# Design review: a minibinder against RimM

The target is ribosome maturation factor RimM from Thermotogaceae, a protein that helps assemble the small ribosomal subunit. The site spans several strands with exposed hydrophobic side chains, a polar loop, a tyrosine on a helix and the chain's C-terminal tail.

Target sequence: MSDYVVIGKITKTHGLFGSVKVLPLTNALEVFQKLENVFIKNDAQSNTHRLQIEEIRKAGKGFLIKFSGIDDEERARKIVGLSLAVRVTDLPKPKSPNEYYYYELLNVEVLDQSGNFIGRVEDIIQTGSNEVAVVKNGSFEMLIPVIHDYIIKFEKRKRLVVKVPEWI

Starting binder sequence: NFYEFFYEIDGHKIDIIVYKYKTLLIIVDGHARQKKIDLDIINKILDVNVELKKDKYVDLRLILNQ

This is the structural model for those sequences.
Amino acid sequence: MSDYVVIGKITKTHGLFGSVKVLPLTNALEVFQKLENVFIKNDAQSNTHRLQIEEIRKAGKGFLIKFSGIDDEERARKIVGLSLAVRVTDLPKPKSPNEYYYYELLNVEVLDQSGNFIGRVEDIIQTGSNEVAVVKNGSFEMLIPVIHDYIIKFEKRKRLVVKVPEWI
Amino acid sequence: NFYEFFYEIDGHKIDIIVYKYKTLLIIVDGHARQKKIDLDIINKILDVNVELKKDKYVDLRLILNQ
């Protein structure tokens, strides 16, 4: 179990003075408003390093971030492709009990209505109408729409009990 | 990656989600069904999407095995 949640990915350099563009990987976008430092990690490695944030600004669908000590484009280019993470305790809590963040749903155990384990939530799809949880167990995969009739019980960061859509 | 196809036909809402060419989820007025996808189904979905962009009308029953 990880104490850290990935909140974004550095996608490219911005400008000549070390800023980078970050694509959010969380629906808890307000975490970026008060962020003073962040951990970076390579997705293929478990190593993490802490970077201090000098400036963060919203830009389009993402953010522009200037890190302390990364002052030119060459150094900024070296961190492109890395993920940004925060401690779980630094994430905002939902404003109402009917709201959730992706980190609360990801990696939870999924049971059917009979209590049988069917897999874990490995991905969340944002469609135009509904969110869809992607549940996997090895090579087995199913899609569960996050709508009232199919989400029977949700214990945030623990367990999801679902109605399995009929296989056809 | 995923693809989403949304249609409204005779007052009914049909939402089709195709995830990574493996699994299809069909939601008709909040009632969901799902299907494993093979290459034949993927090709039919892609052909339907091309026709919808051109002609705006396609019969989805051929894809859904009804």

The binder has 66 residues and meets the site with four strands. Every residue numbered above 100 here belongs to the target, and all others belong to the binder. All structures and changes in binding come from computation, not measurement. Each candidate is built on the working design, the best so far, and compared with it.

## The fourth strand and the target's tail

The first candidate combines G30->R and Q34->K. Binder G30 sits in a loop, grazing target I147 and Y150. On the fourth strand, Q34 rests against M142, P165 and W167, hydrogen-bonds to the backbone of L143 and P165, and pairs its own backbone with E166 and I168. The predicted outcome for target engagement is a large loss. No reliable bound structure emerges, so contacts cannot show which replacement is responsible.

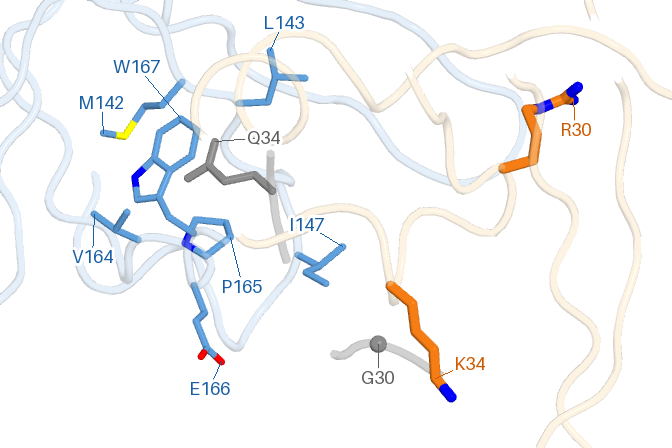
Q34->K and G30->R laid onto the earlier pose near I147, P165 and W167, with old side chains gray, new ones orange and target residues blue. Each close-up shows one of several predicted models, with close polar atoms joined by dashes; only those that persist from model to model count as bonds in the text.

Q34->H changes the same glutamine, alongside K35->E, whose lysine lies against target I168 and bonds to its backbone. For this binder, modelled association is disfavored relative to the working design. Its placement is uncertain. Histidine may not reproduce glutamine's hydrogen bonds, and glutamate may be unwelcome near the acidic tail.

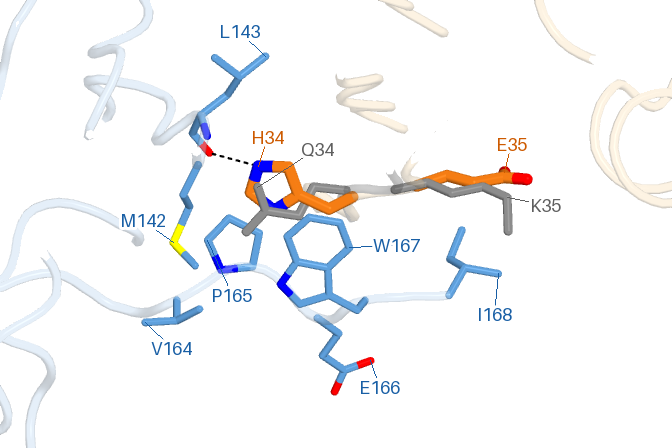
Q34->H and K35->E beside target M142, P165, W167 and I168.

A32->K and R33->N come next. Binder A32 nestles against target P145, Y150 and P165, with its backbone bonded to Y150, while R33 forms a salt bridge with E166 and touches I168. Predicted affinity decreases sharply, and no dependable complex is found. Crowding at position 32 and removal of the salt bridge are both plausible causes.

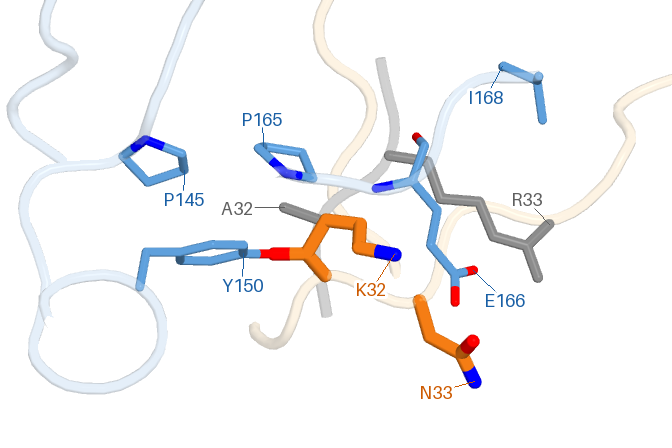
A32->K and R33->N among target P145, Y150, E166 and I168.

G30->K with A32->K puts lysines at two small residues near target Y150. If these replacements go ahead, the working design is expected to remain much the better binder. The candidate has no trustworthy placement even with R33 intact, suggesting that added bulk or charge in this corner is enough to disrupt it.

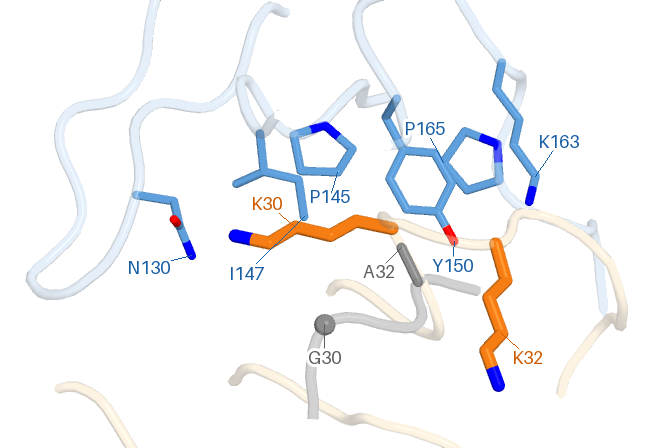
A32->K and G30->K laid onto the earlier pose near target P145, I147 and Y150.

## Across the binder's strands

Y19->F is paired with G30->A at the loop glycine. Binder Y19, on the second strand, covers target I125, V134, E141 and L143 and hydrogen-bonds to D123. The complex is predicted to bind far less tightly than the working design, and its geometry is unresolved. The missing hydroxyl could matter, or alanine could strain a loop shape that glycine permits.

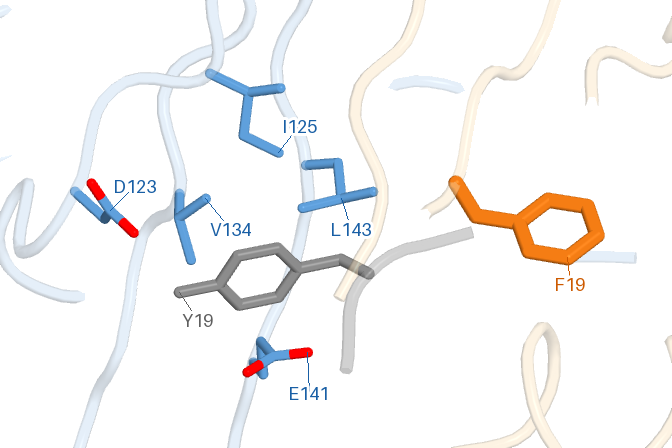
Y19->F laid onto the earlier pose near target D123, I125, V134 and L143.

D15->T alters a second-strand residue that skims target T127, S129 and N130, while Q34->I replaces the glutamine bonded to L143 and P165. The computed outcome for engagement is a loss. T15 makes no lasting contact. I34 keeps the backbone pairing and hydrophobic contacts but cannot supply glutamine's side-chain hydrogen bonds, a likely cost. Elsewhere, binder E4 gains a bond to T127 and L25 loses touch with P165.

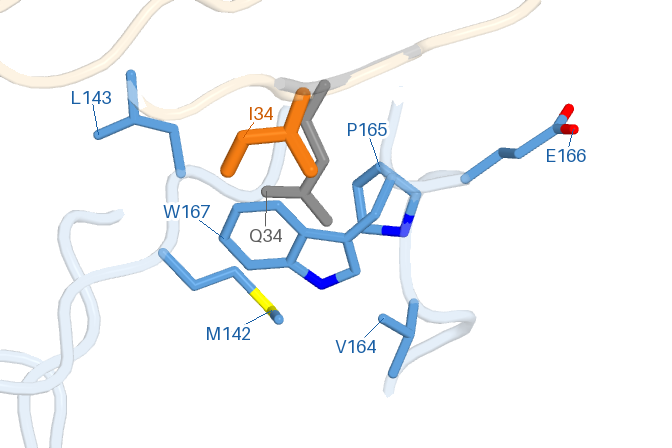
Q34->I beside target M142, L143, P165 and W167.

L24->I changes a third-strand residue with only glancing contact to target L143, and A32->Q lengthens the alanine beside P145, Y150 and P165. Predicted association is disfavored relative to the working design. I24 has no stable contact, and Q32 retains alanine's partners. Although neighbors gain some packing, binder L25 loses P165, Q34 loses its bond to P165, and K36 leaves W167. The larger residue may be nudging the strands out of position.

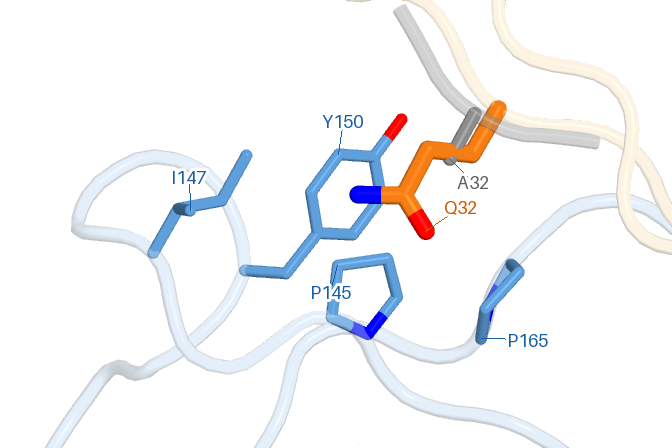
A32->Q against target P145, I147, Y150 and P165.

T23->G removes a third-strand side chain that bonds to target E141 and touches L143, and Q34->K again replaces the glutamine at the tail. Computed affinity decreases greatly, with no credible bound arrangement. Glycine offers E141 no side chain and lysine lacks glutamine's amide, so either may contribute.

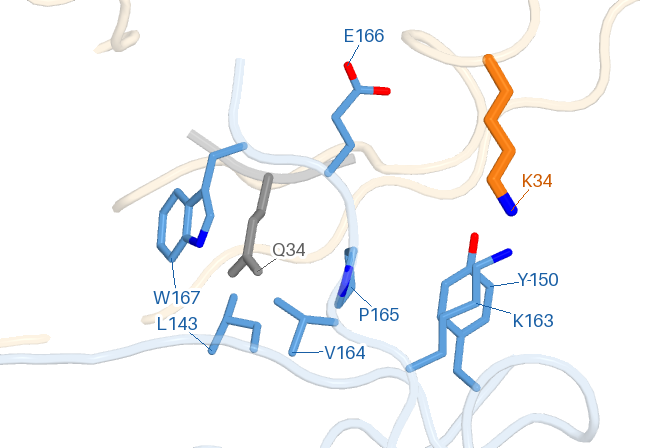
Q34->K laid onto the earlier pose near target L143, P165 and W167.

A32->Y and Q34->K change the fourth-strand residues that lie against target P165. With both in place, the working design is predicted to be the better binder by a wide margin. The new contacts cannot be assigned reliably. Tyrosine may be too large here, but the lysine prevents a separate judgment.

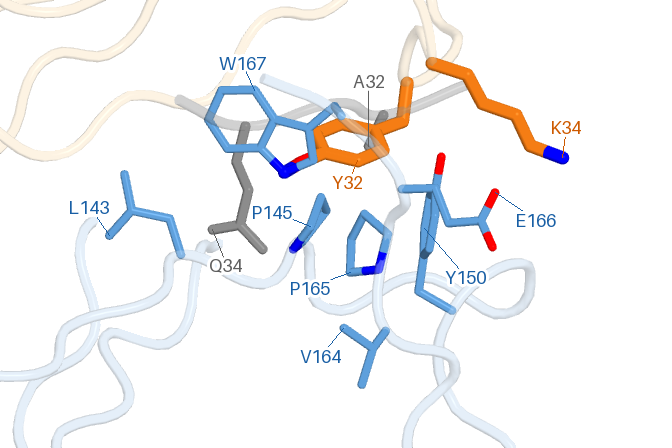
A32->Y and Q34->K near target P145, Y150, P165 and W167.

E4->L replaces a first-strand glutamate that touches target T127 and bonds to the G128 backbone, while A32->E replaces the alanine beside Y150. The modelled outcome is a large loss of engagement, without a settled pose. Burying a carboxylate among prolines and a tyrosine is probably costly, though the leucine may also contribute.

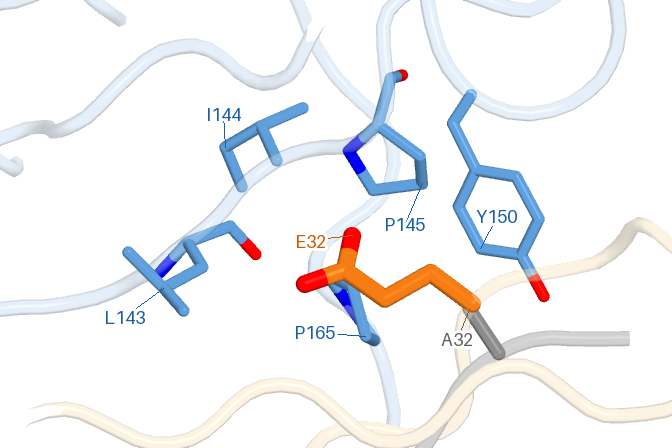
A32->E laid onto the earlier pose near target P145, Y150 and P165.

## The polar loop and the rim

D15->Q extends the aspartate that skims target T127, S129 and N130, and K36->S shortens a fourth-strand lysine resting on W167. For this binder, predicted association is favored, and it becomes the working design. Q15 hydrogen-bonds to T127 and S129, while S36 only brushes W167. Binder E4 also gains a bond to T127, and I27 meets P145. Glutamine's reach may suit the polar loop, but neither replacement is tested alone.

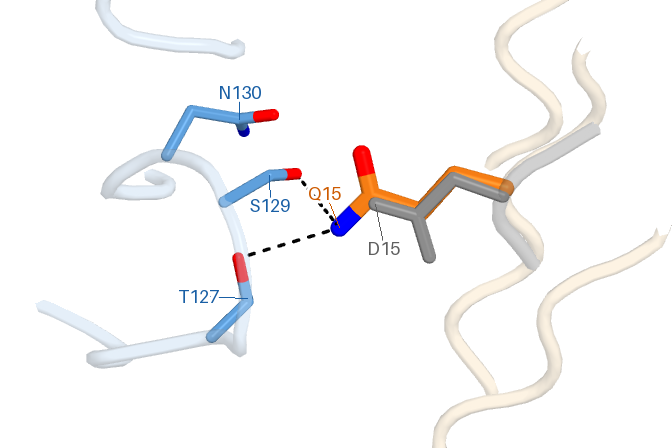
D15->Q beside target T127, S129 and N130.

F6->R changes a first-strand residue at the fringe of target G128 and S129, and Q15->D reverts the glutamine bonded to T127 and S129. Predicted affinity is roughly maintained, so the working design stands. R6 stays peripheral and D15 bonds only to S129. Binder E4 loses its bond to T127, I17 its contact there, and Y19 its bond to D123. Either glutamine is not decisive or arginine offsets its removal.

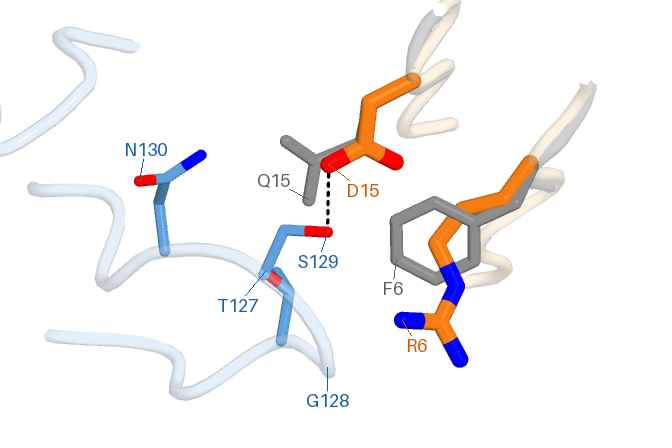
Q15->D and F6->R along the target loop from T127 to N130.

K22->Y and G30->Y alter residues with faint contacts: third-strand K22 near target S139 and E141, and G30 near I147 and Y150. If both go ahead, the working design is expected to bind far better than the candidate. Y22 merely grazes E141 and Y30 leans on I147, which does not explain the drop. A need for glycine in the binder's loop would fit all the replacements tried there.

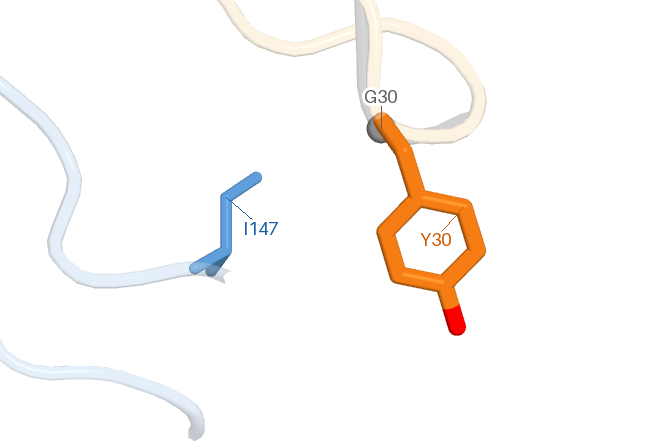
G30->Y next to target I147.

## The tail and the adjoining strands

Q34->E puts an acid in place of the amide bonded to the backbone of target L143 and P165, and S36->I enlarges the serine brushing W167. The modelled complex binds less tightly than the working design. I36 settles against W167 and E34 keeps the backbone pairing and a bond to L143, but the bond to P165 disappears, as does binder L25's contact with that proline. A carboxylate is probably a poor partner for backbone carbonyls.

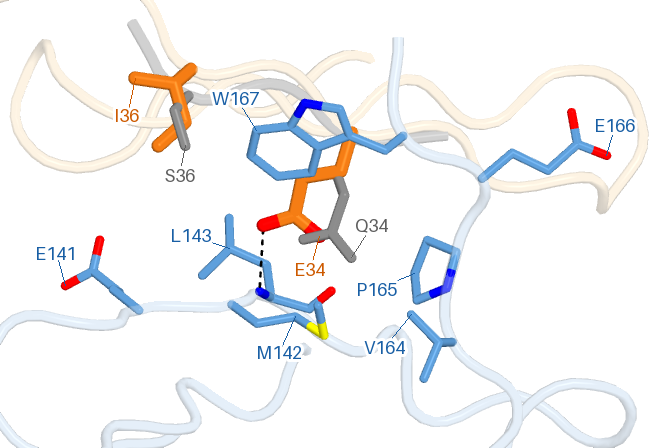
Q34->E and S36->I near target M142, L143, P165 and W167.

I27->E replaces a third-strand residue lying on target P145, and Q34->A trims the same backbone-bonded glutamine. The predicted outcome for engagement is a loss. E27 trades P145 for a hydrogen bond to N130. A34 retains backbone pairing and contact with W167 but loses the bonds to L143 and P165. Binder E4 and Y19 also lose their bonds to T127 and D123. The new polar contact apparently cannot repay these losses.

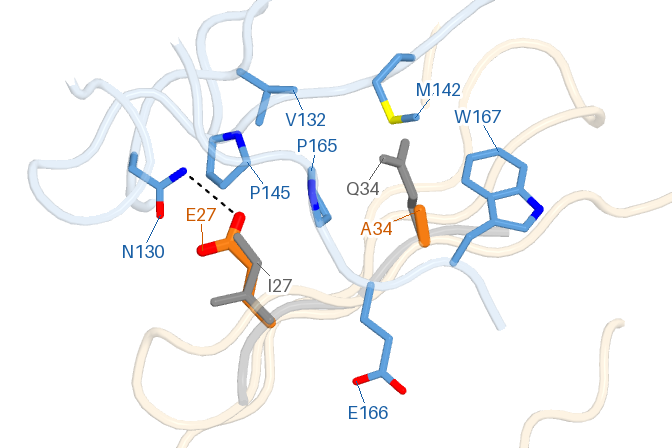
Q34->A and I27->E near target N130, P145, P165 and W167.

## The flanks and center of the site

F6->R returns at the fringe of target G128 and S129, now with I37->G at a loop residue that has no persistent target contact. Computed association is favored over the working design, and both replacements are carried forward. R6 lies against G128, while G37 stays clear of the target. Binder K22, H31 and S36 gain bonds to S139, E166 and E141 respectively, although E4 loses its bonds to the polar loop and Q15 its bond to S129. Glycine may let the binder resettle, but arginine's share is unknown.

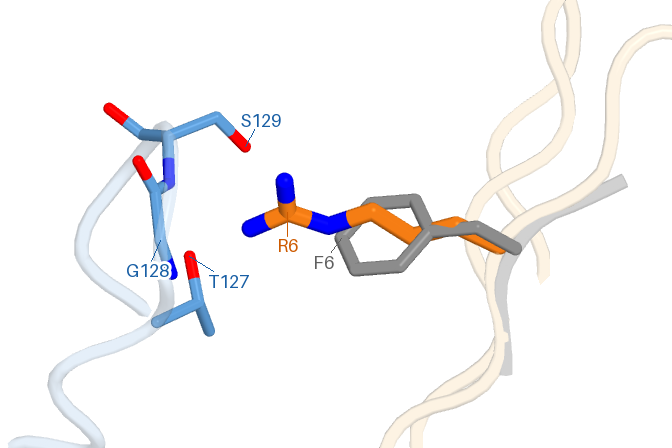
F6->R beside target T127, G128 and S129.

T23->H replaces the threonine contacting target E141 and L143, and R33->F replaces the arginine that pairs with E166 and touches I168. Predicted affinity increases, making this the working design. H23 keeps threonine's contacts and adds packing against E141, while F33 lies across E166 and I168. Binder K20 gains a salt bridge to E141, whereas Y19 loses its D123 bond and E141 contact, and K22 its S139 bond. Ring packing and the new charge pair plausibly outweigh the lost salt bridge.

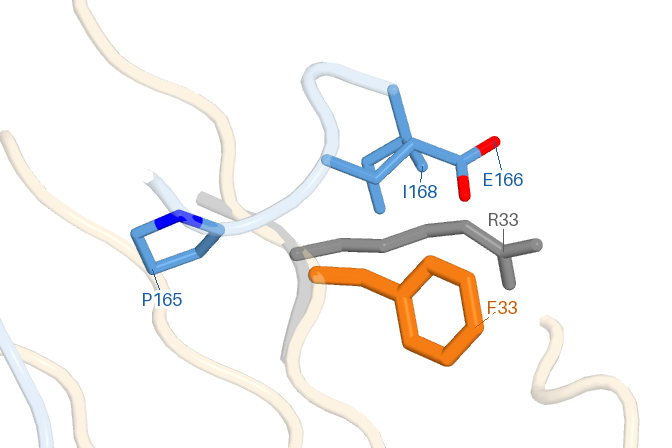
R33->F against target P165, E166 and I168.

E4->D shortens the glutamate touching target T127, and L25->D replaces a third-strand leucine seated among V132, L143, P145 and P165. The complex is predicted to bind far less tightly than the working design, and no convincing placement remains. The likeliest cause is a charge in that hydrophobic patch, although its effect is not isolated.

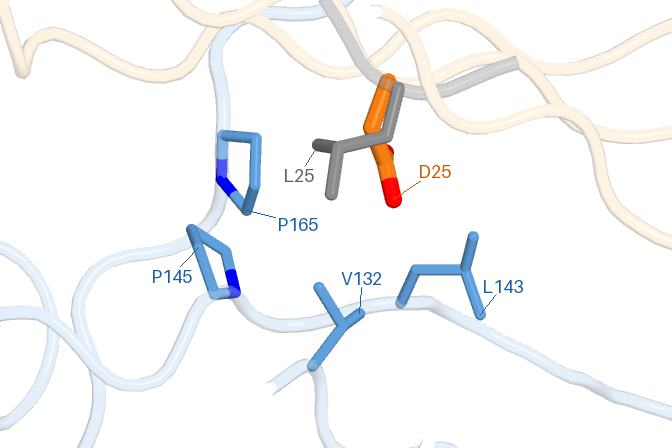
L25->D laid onto the earlier pose among target V132, L143, P145 and P165.

## The whole interface

The best design carries F6->R, D15->Q, T23->H, R33->F, K36->S and I37->G. It is predicted to bind far better than the start, with a confidently modelled interface.

Final binder sequence: NFYEFRYEIDGHKIQIIVYKYKHLLIIVDGHAFQKSGDLDIINKILDVNVELKKDKYVDLRLILNQ

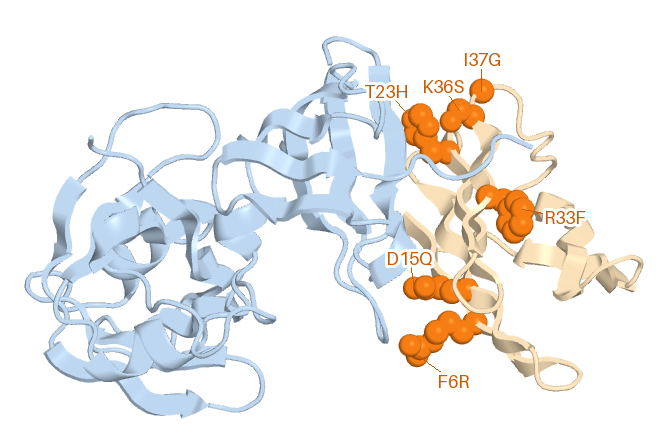
The final complex, with the target pale blue, the binder pale orange and side chains that differ from the start as orange spheres.

The predictions favor a hydrophobic center, with binder Y19 over target I125, V134 and L143, L25 among V132, L143, P145 and P165, and I27 on P145. Beside it, they favor a fourth strand paired with the target's tail, with a small alanine at 32 and a glutamine at 34 whose amide reaches the target backbone. Glycine appears to suit loop position 30. Every candidate that replaces G30, A32 or Q34 has weaker predicted binding, though always with a second replacement present.

The edges offer more room. There the predictions favor, in combination, a hydrogen-bonding residue at 15 facing the polar loop, histidine at 23 and lysine at 20 near target E141, an aromatic ring at 33, arginine at 6 and small residues at 36 and 37. They argue against bulk or charge at 30 and 32, giving up the amide at 34, and acids at 25 or 27.